# An antibody Fv against a bacterial Roadblock/LAMTOR2 domain protein

A surface that mixes carboxylates with hydrophobic side chains poses a chemical problem: a binder must cover the nonpolar patches without stripping water from charges it cannot pair. The site on this bacterial Roadblock/LAMTOR2 domain-containing protein is such a surface, built from helices, strands and an acidic loop. All structures and binding outcomes here come from computation, not experiment.

Target sequence: MEKIQQILKNLSQELPGYVAGAIVEGEEGLTVVEERKVPDIDVQISAAYSVESLKFQERIVSSLNSSDKPKFILSISNNYLIITQPINNSNFYLHIITNREKSSLGIIIALLSRYEQILNKAISDWVL

Starting Fv: VH: EVQLVESGGGLVQPGGSLRLSCAASGFEVGRYRMNWVRQAPGKGLEWVSYIRSIIAFAYYADSVKGRFTISRDNAKNSLYLQMNSLRAEDTAVYYCARSRYVFKKNVLVAPMKYWGQGTLVTVSS VL: DIVMTQSPLSLPVTPGEPASISCRSSQSVVYSNGINLLDWYLQKPGQSPQLLIYLASHRASGVPDRFSGSGSGTDFTLKISRVEAEDVGVYYCMQSLSPPTFGQGTRLEIK

Structure prediction before any mutation:
Amino acid sequence: MEKIQQILKNLSQELPGYVAGAIVEGEEGLTVVEERKVPDIDVQISAAYSVESLKFQERIVSSLNSSDKPKFILSISNNYLIITQPINNSNFYLHIITNREKSSLGIIIALLSRYEQILNKAISDWVL
Amino acid sequence: EVQLVESGGGLVQPGGSLRLSCAASGFEVGRYRMNWVRQAPGKGLEWVSYIRSIIAFAYYADSVKGRFTISRDNAKNSLYLQMNSLRAEDTAVYYCARSRYVFKKNVLVAPMKYWGQGTLVTVSS
Amino acid sequence: DIVMTQSPLSLPVTPGEPASISCRSSQSVVYSNGINLLDWYLQKPGQSPQLLIYLASHRASGVPDRFSGSGSGTDFTLKISRVEAEDVGVYYCMQSLSPPTFGQGTRLEIK
């Protein structure tokens, strides 16, 4: 748990425009760990809906190829870029909210790709 | 201290409607899975419905699907069960129950830890 | 729905003696990671149900260690090592792998 919190804290410091992030469990959409740079933002509701949206994306992708899996879902609003990504081989999801004007999708994708293995290992060690 | 107090039970004719309430205290109703469980007189327990924490997705037993609606009001810290098209077999004590979340081996489980005292619904001509 | 079948339905027990209650499911209640989604509840006379055991074998807070749960897949057992007068009531198993369903109950009585 402390390692996962530290990983999310490190990501919050490296990602330009970071607003809030969470590790979210997939059954009820509960936020297990969160890190907020903007304290007024409540990440719980956005995380829960985003996990459900990703589950619907799983149905779409599966209908095209039954063994295929979504990589992530991106939501673009007037003010935010919101990324939700499964953490492979687990029932957990990474959920990140960024300020659209202060962030770049390319940088987000590059950082999340770098953090993917770090998070996968930390989650695997925690649940064992 | 977690407390759950059901109300709204009573006598109703077949085909009628009734709304049950569950007043919660000691916790925020929107932060936990909330359940309705019923028990016909002299019979066993039957799960009726639950509503998820955070986002209000609801699930129902087949026996009540389409007739009952679970809901919550976070401002009033209350859970509700709207019961329509009531039948004699719906006669029961209705319990409100809050789940407790437990993580084991990458699985979230939600056993029903906290229970109210129940409210009696009687459906009779 | 998964049907839960308990036996016996009535269990008279002498105080101080052990008791054993069986619960069988119509299909496996094991989740993909080997976790048994099976709970036990006790309803004492005139009271609301109370949680005894979750995940087949984990005692809820405040439950005496004379209660133990075991089993996996489709076969589960609740044991009371030495029955006390306060253990009188109806015991229910419940699965939560699909829409929750209870067994029909086992009435434990002191003879």

HC and LC mark the antibody's heavy and light chains, each numbered sequentially; residues without these labels belong to the target. Each trial is compared with the reference, the best design so far, and its replacements are carried forward only where stated.

## Trial 1

HC R33E with HC L108F ranks far worse. In the reference, HC Arg33 forms a salt bridge with Glu28, and HC Leu108 lies against Glu25, Glu27, Glu28 and Leu30. The variant has no reliable pose. Charge reversal beside an acidic loop is a plausible cause, although the bulkier phenylalanine may contribute.

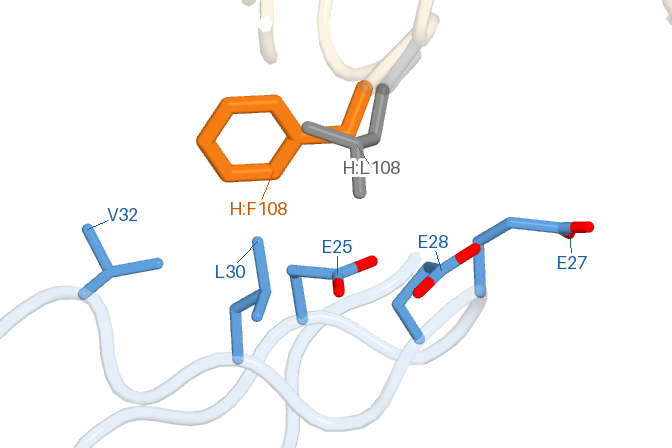
HC L108F, overlaid on the reference pose near Glu25, Glu27, Glu28 and Leu30, with the old side chain gray, the new one orange and target residues blue. Throughout, dashed lines are the polar contacts of just the one model drawn; some don't hold up in repeat predictions, and the text doesn't count them.

## Trial 2

With HC R52K and HC I55F, predicted binding is greatly reduced. HC Arg52 normally hydrogen-bonds to the Glu28 backbone and pairs with Glu52, while HC Ile55 rests on helical Ala48 and Tyr49. The variant cannot be placed confidently. Lysine offers fewer hydrogen-bond donors than arginine, and phenylalanine may crowd the helix.

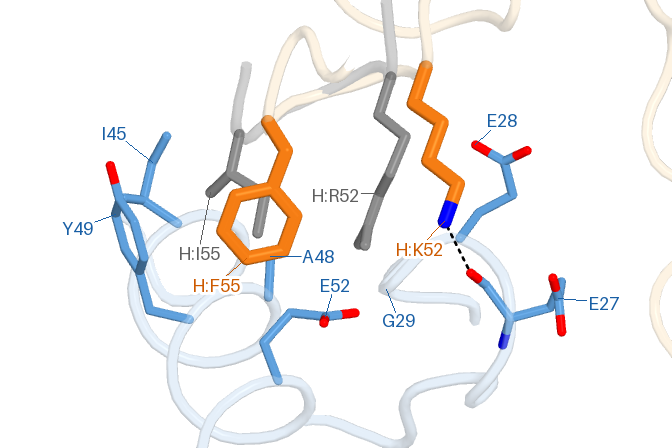
HC R52K and HC I55F near Glu28, Ala48, Tyr49 and Glu52.

## Trial 3

The pair HC R31L and HC I54Q is predicted to be strongly deleterious. Leucine cannot reproduce the hydrogen bond from HC Arg31 to Gln44, and glutamine puts a polar amide where HC Ile54 covers Gln44, Ile45 and Ala48. Either could matter, but no dependable pose emerges to show the new contacts.

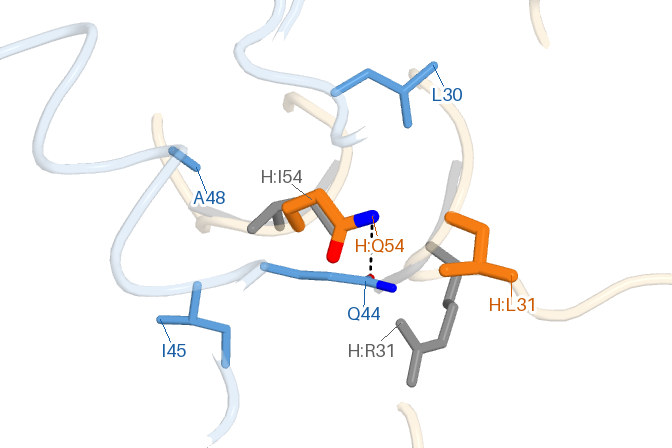
HC I54Q and HC R31L, with Leu30, Gln44, Ile45 and Ala48.

## Trial 4

HC F57Y with HC L108I leaves predicted binding essentially unchanged. Tyrosine lies against Glu52 as phenylalanine does, and isoleucine retains Glu25, Glu27 and Leu30 while releasing Glu28. Elsewhere, HC Arg31 gains a salt bridge to Asp42 and HC Phe103 leaves Phe92, among other shifts. These conservative replacements appear tolerated together.

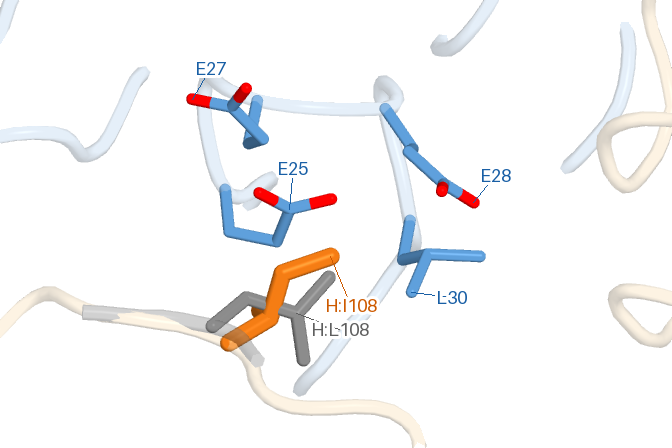
HC L108I beside Glu25, Glu27, Glu28 and Leu30.

## Trial 5

Combining HC R52K with HC Y101K makes the modelled interaction much weaker. HC Lys52 keeps the Glu52 salt bridge, but its hydrogen bond moves from the backbone of Glu28 to that of Glu27. HC Lys101 still touches Leu30, yet loses the tyrosine's packing and hydrogen bond with Glu28. Positive charge alone therefore seems insufficient at this acidic site.

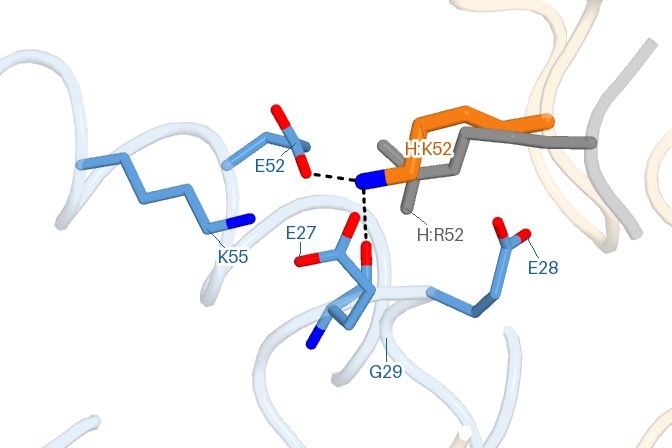
HC R52K among Glu27, Glu28, Glu52 and Lys55.

## Trial 6

HC Y101F is predicted to be neutral. Removing the hydroxyl eliminates a hydrogen bond to Glu28, but the ring still covers Glu28 and Leu30. This single replacement suggests that the hydroxyl adds little, perhaps because water serves the carboxylate equally well.

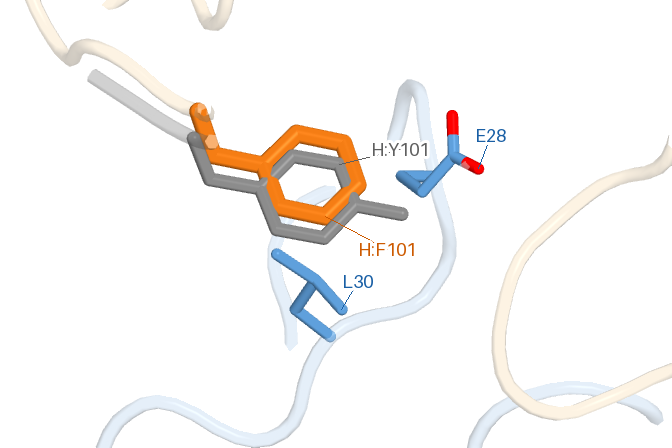
HC Y101F next to Glu28 and Leu30.

## Trial 7

The variant carrying HC F57I and HC F103S underperforms in silico. Isoleucine preserves contact with Glu52. Serine, however, only grazes Phe92 and Leu128, whereas HC Phe103 covers the strand residues Glu25, Val32 and Phe92. Lost hydrophobic burial is the likelier explanation, though the two replacements are not separated.

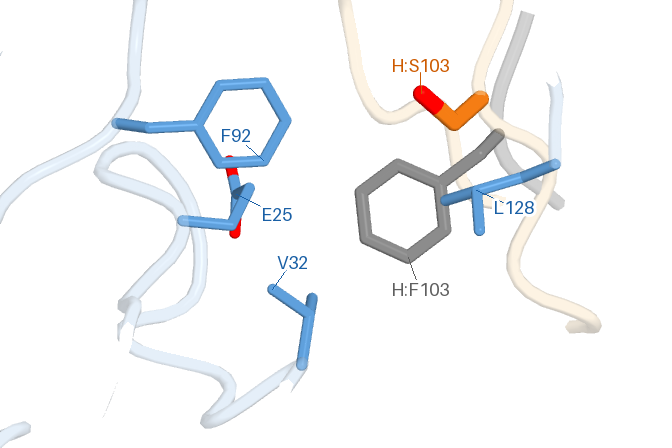
HC F103S, with Glu25, Val32, Phe92 and Leu128.

## Trial 8

Predicted binding is reduced by HC I54L alone. Leucine keeps Ile45 and Ala48 but trades Gln44 for Leu30. Elsewhere, HC Ser53 loses its backbone hydrogen bond to Glu28 and HC Phe103 loses Glu25 and Val32, although LC Tyr31 gains a hydrogen bond to Glu27. Because the two side chains are isomers, the position of the branch probably matters here.

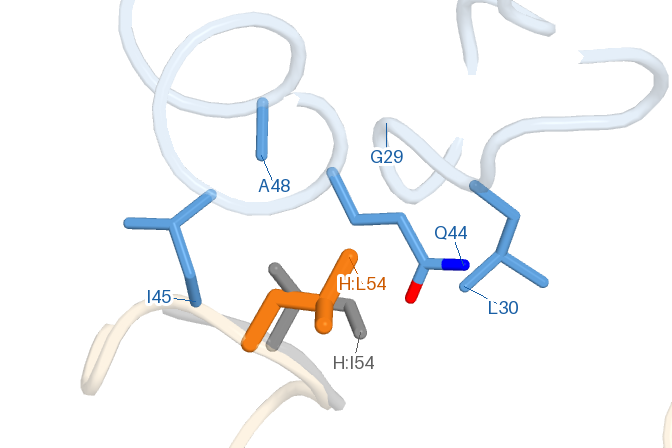
HC I54L near Leu30, Gln44, Ile45 and Ala48.

## Trial 9

HC Y50R together with HC R52L ranks far worse, and its pose is uncertain. HC Tyr50 makes only marginal contact with Glu28, whereas HC Arg52 links the Glu28 backbone to Glu52. Leucine can form neither polar interaction, and an arginine at HC position 50 apparently cannot compensate, or brings problems of its own.

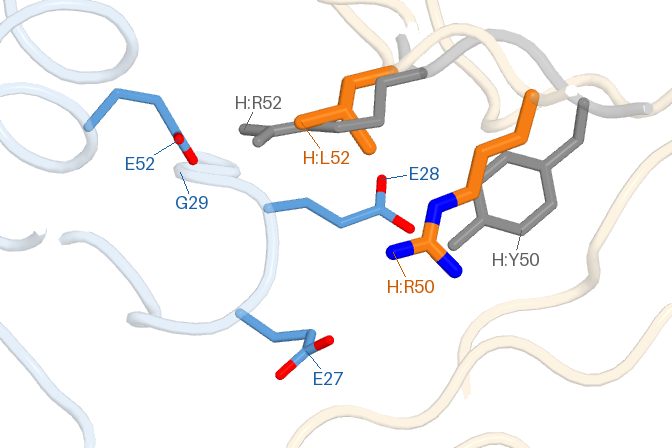
HC R52L and HC Y50R near Glu27, Glu28 and Glu52.

## Trial 10

The modelled interaction becomes much weaker with HC I55K and HC Y101V. Lysine introduces a charge where isoleucine meets Ala48 and Tyr49, and valine lacks the reach of the ring over Glu28 and Leu30. Both are plausible liabilities, but the variant yields no trustworthy pose.

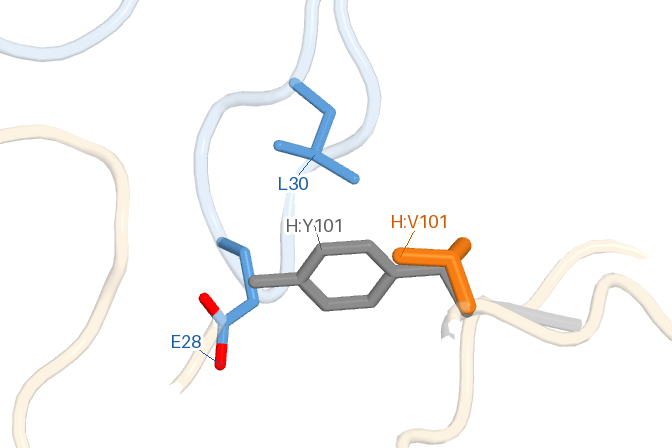
HC Y101V, superimposed on the reference pose, with Glu28 and Leu30.

## Trial 11

HC N106G improves predicted binding and becomes the reference. Asparagine contacts Ser90, Asn91, Phe92 and Val127 and hydrogen-bonds to the Asn91 backbone; glycine merely brushes this region. LC Tyr31 gains a hydrogen bond to Glu27, while HC Ser53 loses its backbone bond to Glu28. These contacts do not explain the improvement. Glycine may relieve crowding or strain in CDR-H3.

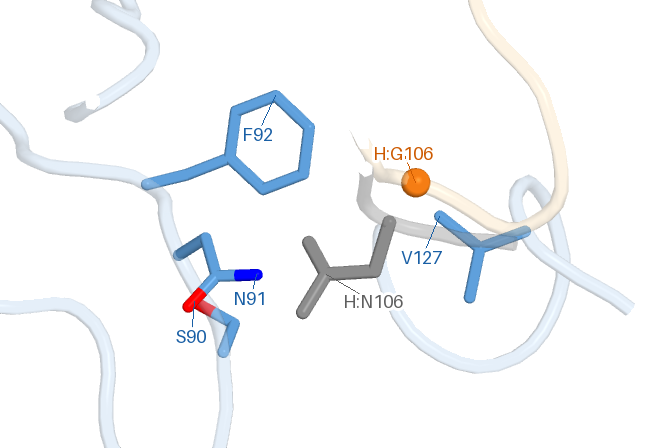
HC N106G beside Ser90, Asn91, Phe92 and Val127.

## Trial 12

HC S53A ranks about the same as the reference. Serine now only skims Glu28 and Leu30. With alanine, the backbone hydrogen bond to Glu28 returns, and HC Arg31 bonds to Gln44. The serine hydroxyl seems dispensable, since a main-chain bond does not require it.

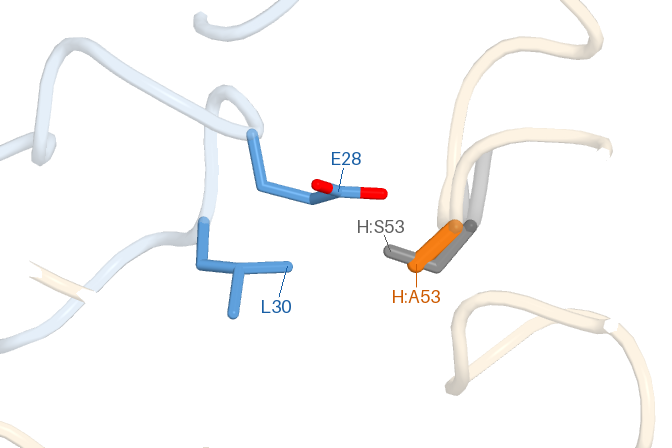
HC S53A near Glu28 and Leu30.

## Trial 13

HC I55V with HC V107L outperforms the reference in silico, and both are carried forward. HC Val55 retains Ala48 and Tyr49 and adds Glu52, so a smaller branched side chain may sit better on the helix. HC Leu107 makes no persistent contact, where valine brushes Asn91, but could act indirectly. HC Arg31 also engages Asp42 and Gln44, while HC Arg52 approaches the like-charged Lys55 and LC Tyr31 releases Glu27. Neither replacement can be credited alone.

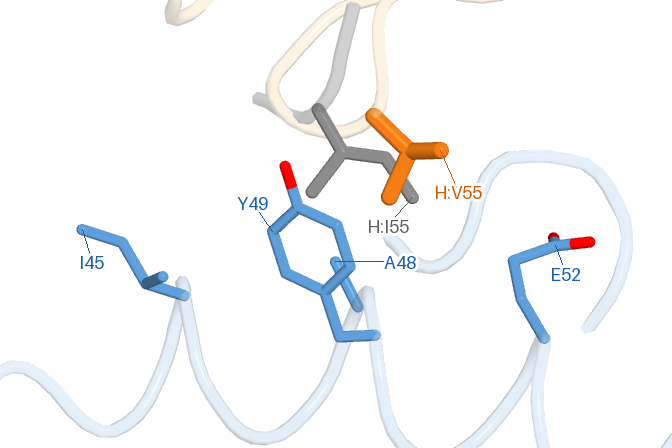
HC I55V, with Ile45, Ala48, Tyr49 and Glu52.

## Trial 14

Together, HC Y101N and HC F103L are predicted to be highly deleterious. Asparagine keeps Leu30 but loses the hydrogen bond to Glu28. Leucine keeps Val32 and Trp126 but gives up Glu25 and Phe92. Since the hydrogen bond is expendable in trial 6, the loss of aromatic surface is the more convincing explanation.

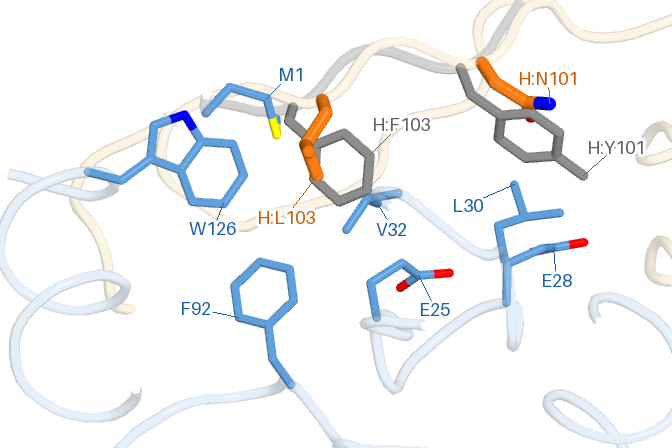
HC F103L and HC Y101N among Glu25, Glu28, Leu30, Val32, Phe92 and Trp126.

## Trial 15

With HC G30I and HC F57K, the modelled interaction gets stronger, and this variant becomes the reference. HC Lys57 forms a salt bridge with Glu52, against which phenylalanine simply packs. HC Ile30 lightly touches Ile45, where glycine has no stable contact. Charge pairing is an attractive explanation, although the isoleucine may share the credit.

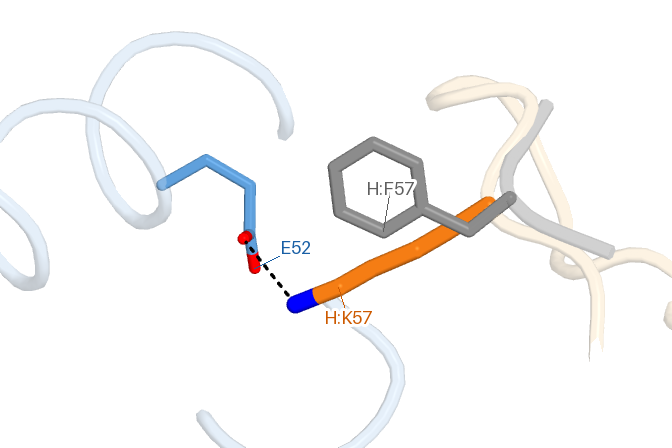
HC F57K beside Glu52.

## Trial 16

HC K105F with HC G106Y underperforms badly in silico. Phenylalanine, like the lysine, scarcely reaches Val127. Tyrosine turns glycine's glancing contacts into packing against Phe92, Ile123, Trp126 and Val127, and hydrogen-bonds to Ser124 and the Ile123 backbone. However, HC Tyr101 no longer packs on Glu28. The added contacts do not account for the outcome; bulk may distort the loop, or the lost positive charge may matter.

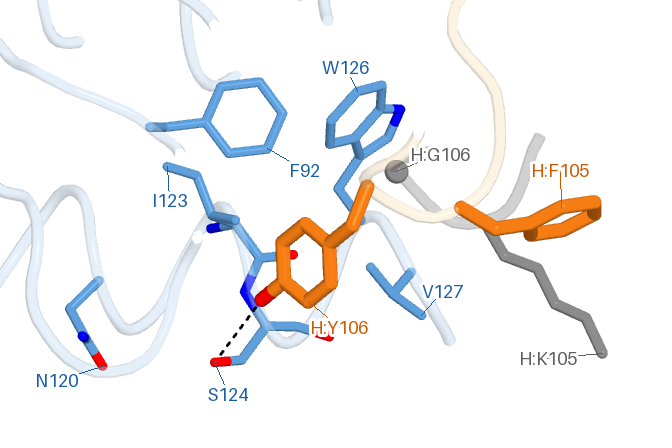
HC G106Y and HC K105F near Phe92, Ile123, Ser124, Trp126 and Val127.

## The resulting design

The best design overall comes from trial 15 and carries HC G30I, I55V, F57K, N106G and V107L. It ranks far better than the starting Fv, and its predicted interface is confident.

Final Fv: VH: EVQLVESGGGLVQPGGSLRLSCAASGFEVIRYRMNWVRQAPGKGLEWVSYIRSIVAKAYYADSVKGRFTISRDNAKNSLYLQMNSLRAEDTAVYYCARSRYVFKKGLLVAPMKYWGQGTLVTVSS VL: DIVMTQSPLSLPVTPGEPASISCRSSQSVVYSNGINLLDWYLQKPGQSPQLLIYLASHRASGVPDRFSGSGSGTDFTLKISRVEAEDVGVYYCMQSLSPPTFGQGTRLEIK

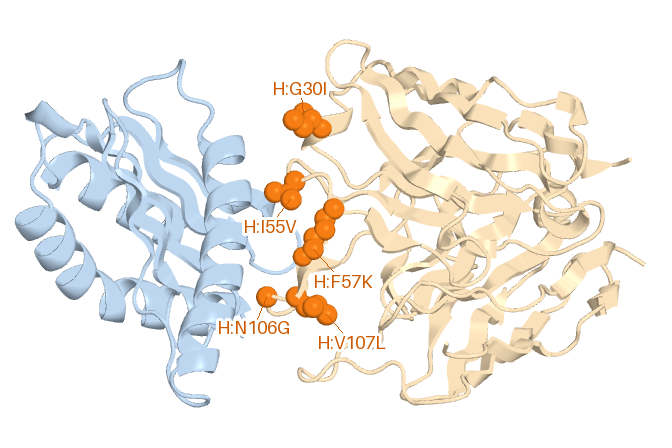
The final complex, with the target pale blue, the binder pale orange and side chains that differ from the start as orange spheres.

## What the target asks of a binder

The predictions favor positive groups placed to pair with particular carboxylates: HC Arg31 with Asp42, HC Arg33 with Glu28, and HC Arg52 and HC Lys57 with Glu52. HC Arg52 also binds the Glu28 backbone, and every variant replacing it ranks far worse, though each carries another replacement.

Against the helix bearing Ile45, Ala48 and Tyr49, the models prefer β-branched hydrophobic residues, isoleucine at HC position 54 and valine at HC position 55. Around Leu30, Val32 and Phe92, they favor aromatic rings at HC positions 101 and 103, supported by leucine or isoleucine at HC position 108. The hydroxyls of HC Ser53 and HC Tyr101 appear optional, and glycine is the preferred residue among those tried at HC position 106.

The predictions argue against leucine at HC position 54. With less certainty, because the evidence comes from paired replacements, they also discourage negative charge facing Glu28, loss of either CDR-H3 ring, polar or bulky groups at HC positions 54 and 55, and large residues at the CDR-H3 tip, even when these add contacts.